Designing a minibinder against transmembrane protein 256 homolog

The target is transmembrane protein 256 homolog from Filarioidea.

Target sequence: LDRTIIVMDYLISFMDSVCPPKSSRTTMSSKSINMSLNFMKETHLIRLAGFSGALAISLGAYGAHVLRESGNTDERRVRSFETGNRYHLIHSATLFFANKARFPWLTVSLLLSGMAIFSGTLYHYSITGKDSLRKYTPIGGVMYILAWLSFLL

Starting binder sequence: MTLSRFVRRVRRRLRRRFRGLSPEEQFNASFAITAEGVAALADFVDRNGESPAWRFLYNAFVD

Backbone model:
């Protein structure tokens, strides 16, 4: 825990070093302000989606390998991990397109909640063997469905 | 009701909900709407989690 906080501090400091802030004052028209806001949203969304996708691939390679090779893991637990991981990756890719939605932040909220609930509860079950959170998994599925439908708005 | 009418009704309701909001306020409203939906569904699950209907949904999404 303390090492996670320290790593986060170092990453933030490194980003500041690599990407120094622009301190100069800029006179901006309303068109320039709108362009800047759109650019920042798209950049943050791309980074969020990229991080989530990289995490999904990493978890898939490590977690399924570890679970499958242990020989002690129930096939349901392995299948649940693989299902949760597959949906995590698919919806990480979908997140790249959330800025094309009519209500981008709603679509992002639905996608993130879906990934947290659907994939998170399946990861929890597959790793710990405890099924106390599995009853909530379908909520994540509903959030995913709503996210996809939100592109029709 | 057709799908097109339903979509327009939902779009209109959301547009009214976000009317006049700054980008930061739209972000907060979007997460609040999602959180309220999640909370309502979680409450439903807590009351009905072992029901045959919920078990059917679980199988449809997971298995």
């Amino acid at each position: 825990l303390d090492r996670t906080i320290i790593v986060m501090d170092y990453l933030i400091s490194f980003m500041d070093s690599v990407c120094p802030p622009k301190s100069s004052r800029t006179t901006m028209s309303s068109k320039s302000i709108n362009m800047s806001l759109n650019f920042m949203k798209e950049t943050h969304l791309i980074r969020l989606a990229g991080f989530s996708g990289a995490l999904a691939i990493s978890l898939g390679a490590y977690g399924a390998h570890v679970l499958r090779e242990s020989g002690n893991t129930d096939e349901r637990r392995v299948r649940s991990f693989e299902t949760g991981n597959r949906y995590h990756l698919i919806h990480s890719a979908t997140l790249f397109f959330a800025n094309k939605a009519r209500f981008p932040w709603l679509t992002v909220s639905l996608l993130l909640s879906g990934m947290a609930i659907f994939s998170g509860t399946l990861y929890h079950y597959s790793i710990t063997g405890k099924d106390s959170l599995r009853k909530y998994t379908p909520i994540g599925g509903v959030m995913y469905i709503l996210a996809w439908l939100s592109f029709l708005l | 009701m057709t799908l097109s009418r339903f979509v327009r009704r939902v779009r209109r309701r959301l547009r009214r909900r976000f009317r006049g909001l700054s980008p930061e306020e739209q972000f907060n409203a979007s997460f609040a709407i999602t959180a309220e939906g999640v909370a309502a569904l979680a409450d439903f699950v807590d009351r009905n989690g072992e029901s045959p209907a919920w078990r059917f949904l679980y199988n449809a999404f997971v298995d």

All structures and binding outcomes described here come from computation, not from measurement.

What does V38Y+A42P+Y58M do to the starting binder? It is predicted to weaken binding greatly, and no reliable complex emerges. Before the edits, the binder's Val38 lies against the target's Ile117 and Met143, Ala42 meets its Tyr136, and Tyr58 hydrogen-bonds to its Arg134. Proline may disrupt the binder's second helix, tyrosine may crowd the valine's site, and methionine cannot keep that hydrogen bond, but their effects cannot be separated.

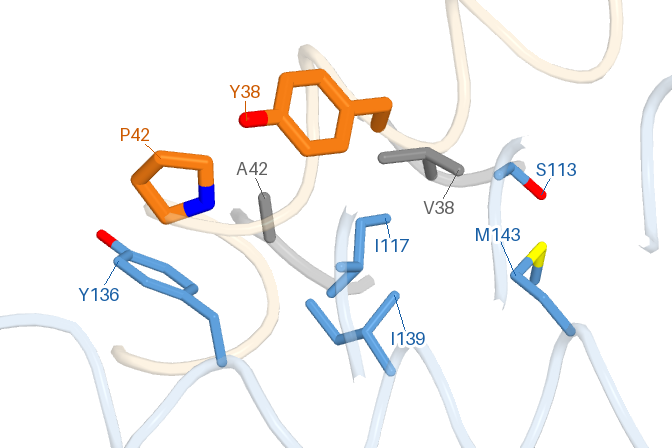
V38Y and A42P overlaid on the earlier pose near the target's Ile117, Tyr136 and Met143, with old side chains gray, new ones orange and target residues blue. The close-ups each come from a single predicted structure, whose polar contacts are dashed; the text follows the consensus of the predictions, so the two can differ.

How does L57R fare, in the binder's third helix? Predicted binding is about the same. Leu57 only grazes the target's Pro138, and arginine finds no lasting partner. The binder settles differently and its Trp54 loses contacts with the target's Lys135 and Ile139, at no clear cost. The starting design remains the running best.

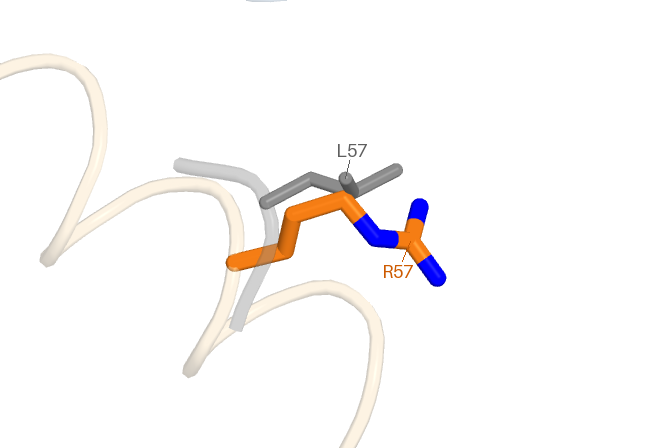
L57R, with no target residue close enough to draw.

What happens with V10F+R15S+S30I? These edits are predicted to weaken binding sharply. Phe10 still meets the target's Leu153, and Ser15 removes a positive charge near its Arg102. Ile30 keeps Ser30's contacts with the target's Trp105 and Leu106 but lacks its hydrogen bond. The binder moves, and its Leu14, Phe18 and Thr34 lose the target's Leu106, Phe103 and Leu110 respectively. Added bulk may be prying the surfaces apart.

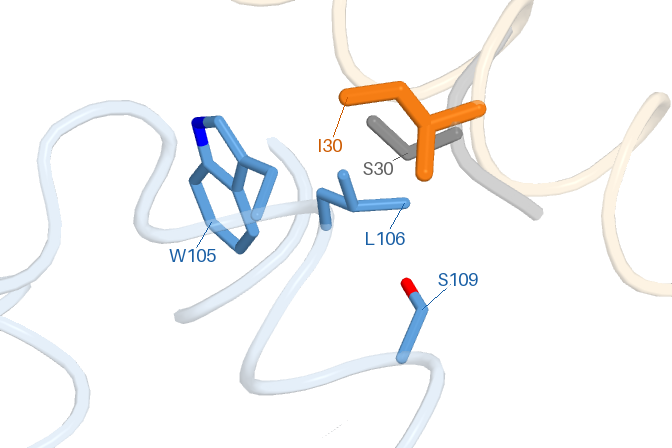
S30I beside the target's Trp105, Leu106 and Ser109.

What about V10I+F27L? The prediction hardly changes, so neither edit is kept. Isoleucine takes over valine's contact with the target's Leu153, and leucine takes over phenylalanine's with its Trp105. Binder position 27 apparently does not need an aromatic ring.

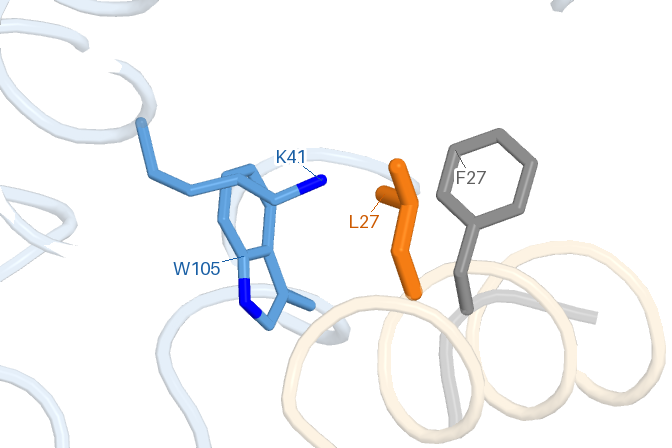
F27L near the target's Lys41 and Trp105.

What comes of P23I+I33M, in the second helix? Predicted binding again stays level, and the edits are dropped. Pro23 brushes the target's Trp105, and isoleucine adds only faint contacts with its Leu37 and Lys41. Methionine loses Ile33's slight touch on the target's Leu106. Both positions seem peripheral.

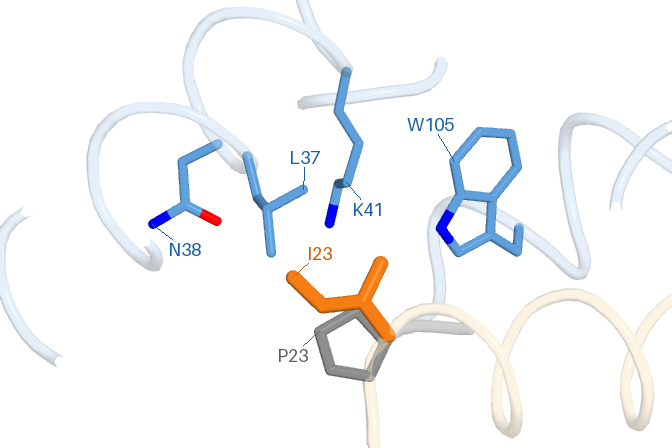
P23I near the target's Leu37, Lys41 and Trp105, with the old binder overlaid on the new pose.

How does the binder respond to F27A+S30A? The pair is predicted to strengthen binding, and this design becomes the running best. Ala27 still rests against the target's Trp105, and Ala30 against its Trp105 and Leu106, although Ser30's hydrogen bond to the Leu106 backbone is gone. Alanine favors helices, and small nonpolar side chains may fit this hydrophobic surface more comfortably. Neither edit can be credited alone.

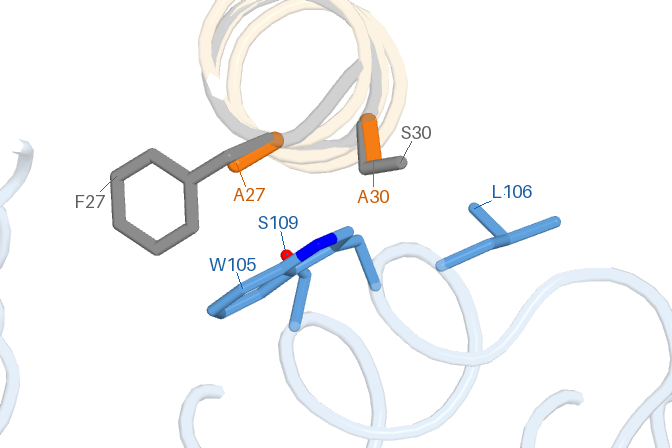
F27A and S30A beside the target's Trp105, Leu106 and Ser109, with the old binder overlaid on the new pose.

Where does P23F+T34F+D46Y lead? Binding is predicted to weaken severely, with no dependable placement of the binder. In the running best, Thr34 sits against the target's Ser109, while Asp46 forms a salt bridge with its Lys135 and a hydrogen bond with its Tyr136. Tyrosine cannot make that salt bridge, and phenylalanine may be too large at position 34. Pro23 has little contact to lose.

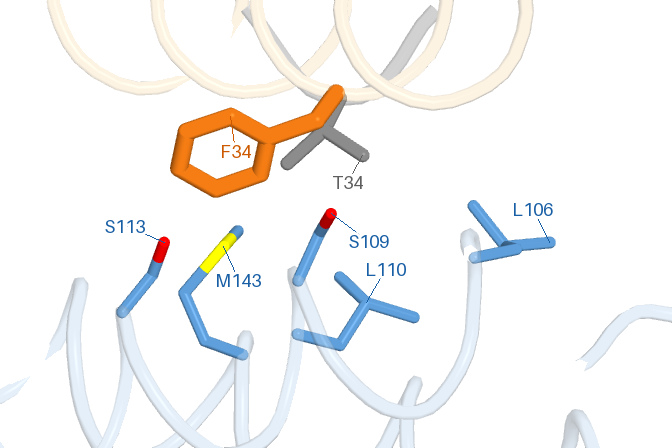
T34F among the target's Leu106, Ser109, Leu110, Ser113 and Met143.

What is the effect of R11I+R15V, in the first helix? It is predicted to weaken binding substantially. Both arginines lie near the target's like-charged Arg102, but Arg11 also rests against that residue and Phe103, and hydrogen-bonds to the target's Leu153 backbone. Ile11 merely skims Leu153. Val15 gains contact with Arg102 and Phe103, yet the binder shifts and its Val7, Val10 and Leu14 lose contacts. Arg11's anchoring may outweigh any repulsion.

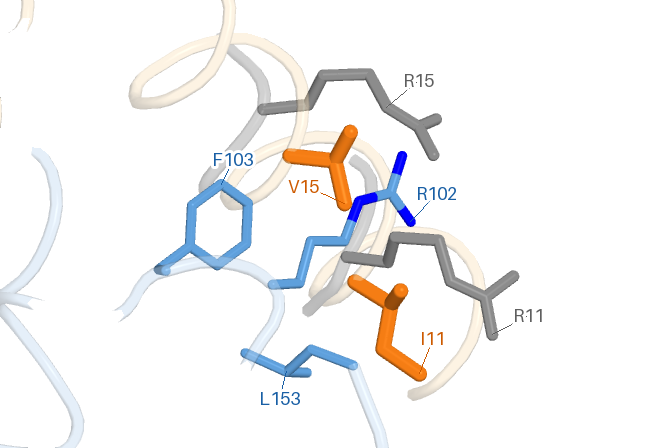
R11I and R15V near the target's Arg102, Phe103 and Leu153, with the old binder overlaid on the new pose.

What follows from A27F+A30S+T34F? A large weakening of binding is predicted, and no trustworthy complex forms. The first two edits restore the original residues facing the target's Trp105 and Leu106, so this is the starting binder with only T34F added. That points to Phe34, whose ring probably cannot fit where threonine meets the target's Ser109.

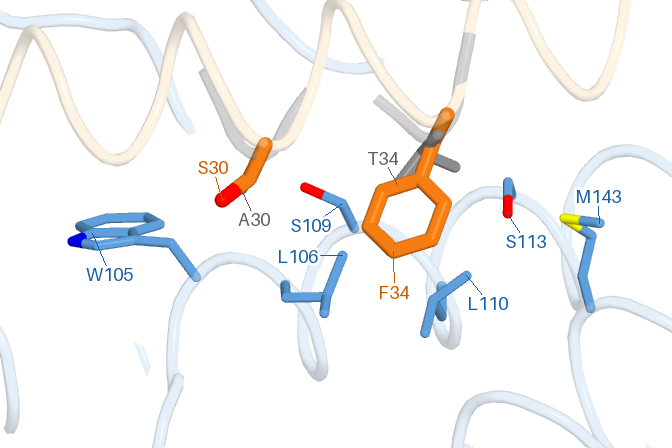
T34F and A30S overlaid on the earlier pose, near the target's Trp105, Leu106, Ser109 and Leu110.

How does A30F+F31H compare with the running best? It is predicted to weaken binding markedly. Phe30 keeps alanine's partners and also reaches the target's Phe103, while His31 turns a light touch on its Ser109 into a hydrogen bond. However, the binder's Leu14 loses the target's Leu106, and Phe18 loses its Phe103. The same contacts vanish in the design containing S30I, suggesting that bulk at position 30 displaces the first helix.

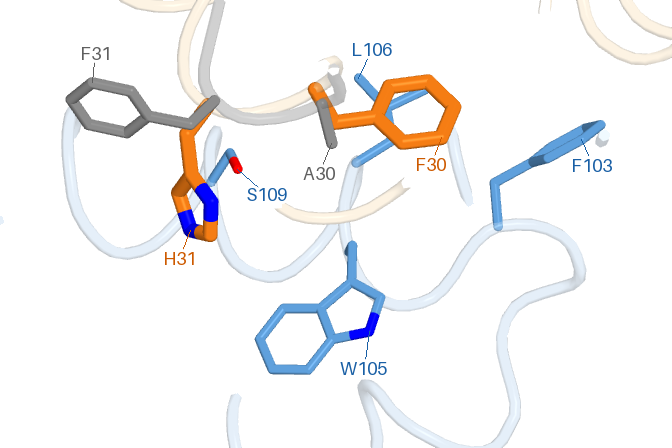
A30F and F31H near the target's Phe103, Trp105, Leu106 and Ser109, with the old binder overlaid on the new pose.

What does D63P do at the binder's last residue? This edit is predicted to strengthen binding and joins the running best. Aspartate's salt bridge with the target's Arg79 gives way to proline nestled against the target's Arg79, Ser80, Thr83 and Leu122, with a backbone hydrogen bond to its Arg76. The binder adjusts, and its Tyr58 loses the hydrogen bond to the target's Arg134. A compact, rigid ring may anchor this tail better than an exposed charge pair.

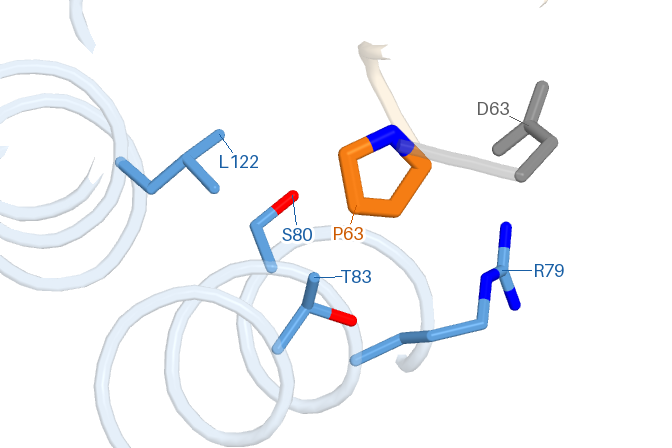
D63P beside the target's Arg79, Ser80, Thr83 and Leu122.

What of N48E, in the second helix? It leaves predicted binding essentially unchanged and is not kept. Neither asparagine nor glutamate holds on to the target. A few contacts fade elsewhere, including those of the binder's Ala42 and Asp46 against the target's Tyr136, without evident penalty.

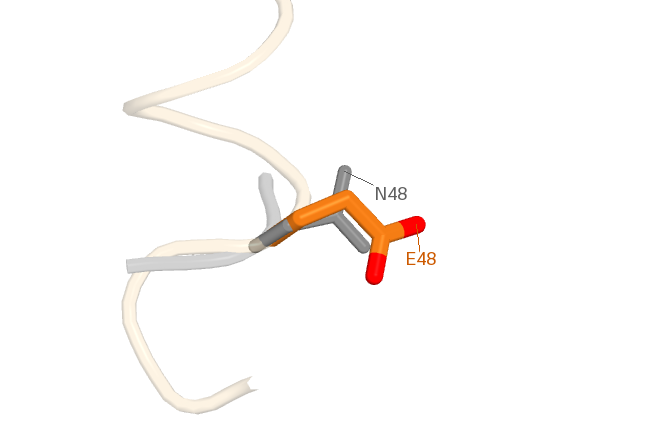
N48E, with no target residue near enough to show.

How does A32S+L57F turn out? There is no clear change in predicted binding, so the running best stands. Binder position 32 stays off the interface, while Phe57 meets the target's Pro138 more fully than leucine does. The binder's Tyr58 regains its hydrogen bond to the target's Arg134, but Phe61 loses the target's Phe118. These gains and losses may cancel.

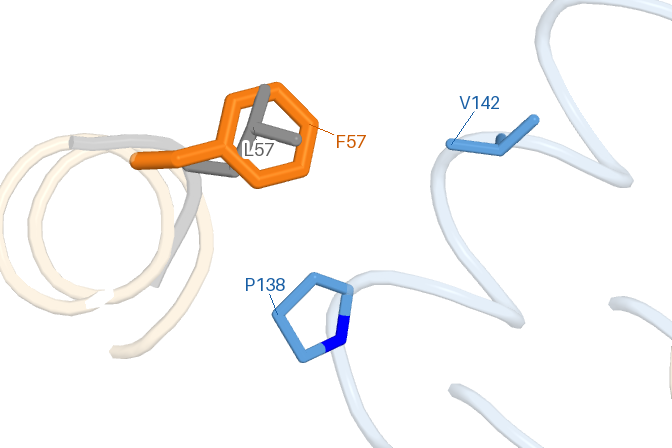
L57F near the target's Pro138 and Val142, with the old binder overlaid on the new pose.

What results from A30G+P63D? Together they are predicted to weaken binding greatly. Asp63 recovers the salt bridge to the target's Arg79 but surrenders proline's broader contacts. Gly30 only grazes the target's Trp105 and Leu106, and the binder repositions, losing contacts around the target's Lys135 and Tyr136. The loss exceeds the earlier gain from proline, so glycine probably contributes, offering no side chain and little helix stability.

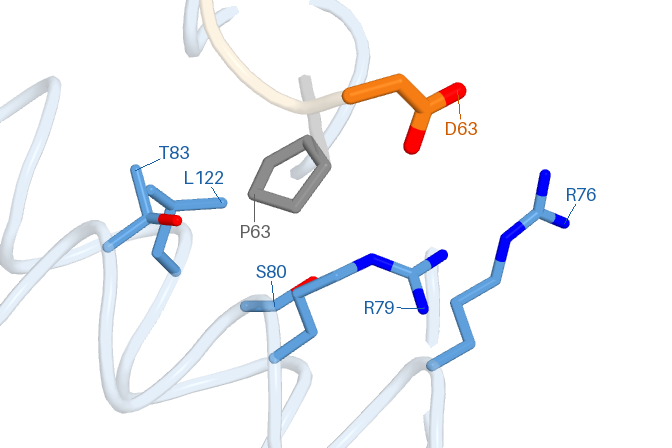
P63D near the target's Arg76, Arg79, Ser80, Thr83 and Leu122.

What does R11M+R15Q+A27V bring? Binding is predicted to weaken steeply. Val27 still meets the target's Trp105. Met11 leaves the target's Arg102 and Phe103 for its Leu152 and Leu153, and Gln15 takes over the hydrogen bond to the Leu153 backbone. The first helix finds new partners, but the binder's Val7 and Val10 lose Leu153, and Leu14 loses Phe103. As with R11I+R15V, replacing the arginines seems to unseat this helix.

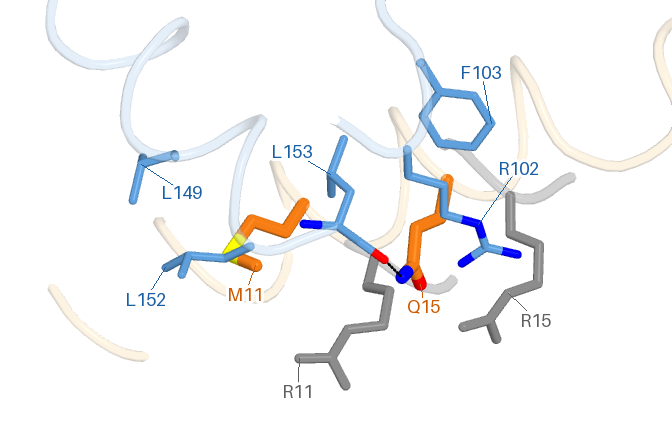
R11M and R15Q near the target's Arg102, Phe103, Leu152 and Leu153, with the old binder overlaid on the new pose.

What happens with R5E+V45A+N48E? This combination is predicted to strengthen binding and becomes the running best. Binder positions 5 and 48 have no persistent target partner before or after. Ala45 keeps valine's contact with the target's Tyr136 but gives up its Lys135 and Ile139, while Leu57 replaces Tyr58 against the target's Pro138. The contacts do not explain the gain. N48E alone makes no difference, which suggests a role for the other edits or the combination.

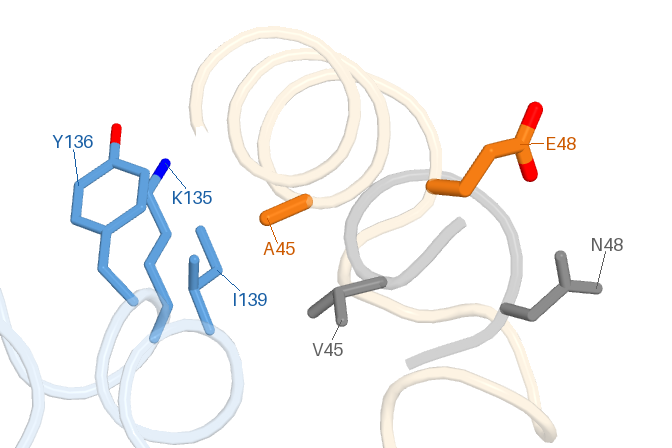
V45A and N48E, with the target's Lys135, Tyr136 and Ile139.

This last design is the best overall. It carries R5E+F27A+S30A+V45A+N48E+D63P, has a confidently modelled interface, and is predicted to bind far more strongly than the starting binder.

Final binder sequence: MTLSEFVRRVRRRLRRRFRGLSPEEQANAAFAITAEGVAALADFADREGESPAWRFLYNAFVP

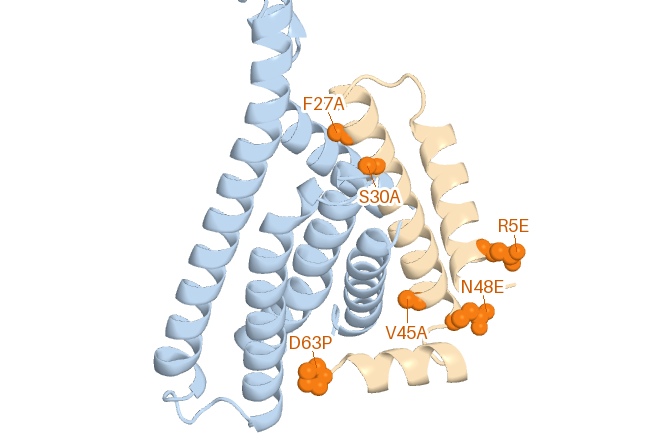
The final complex, with the target pale blue, the binder pale orange and side chains that differ from the start as orange spheres.

So what does this target want from a binder? The predictions favor a largely hydrophobic interface with a few polar anchors. In the first helix, the binder's Val7, Val10, Leu14 and Phe18 cover the target's Leu153, Leu106 and Phe103, while Arg11 hydrogen-bonds to the Leu153 backbone. In the second, the predictions favor alanines at 27 and 30 against the target's Trp105 and Leu106, and a small residue such as threonine at 34 against its Ser109.

Further along, the modelled interface rests on the binder's nonpolar Val38, Leu41, Ala42 and Ala45 around the target's Tyr136, Ile139 and Met143, with acidic Asp46 pairing with its Lys135. The binder's aromatic Trp54 and Phe61 flank the target's Pro138, though these are never edited. At position 63, proline is favored over aspartate.

The predictions argue against phenylalanine at 34 and, less directly, against bulk or glycine at 30 and replacing Arg11 and Arg15 together. Binder positions 23, 32, 33, 48 and 57 appear more forgiving, with little to gain from the edits tried there.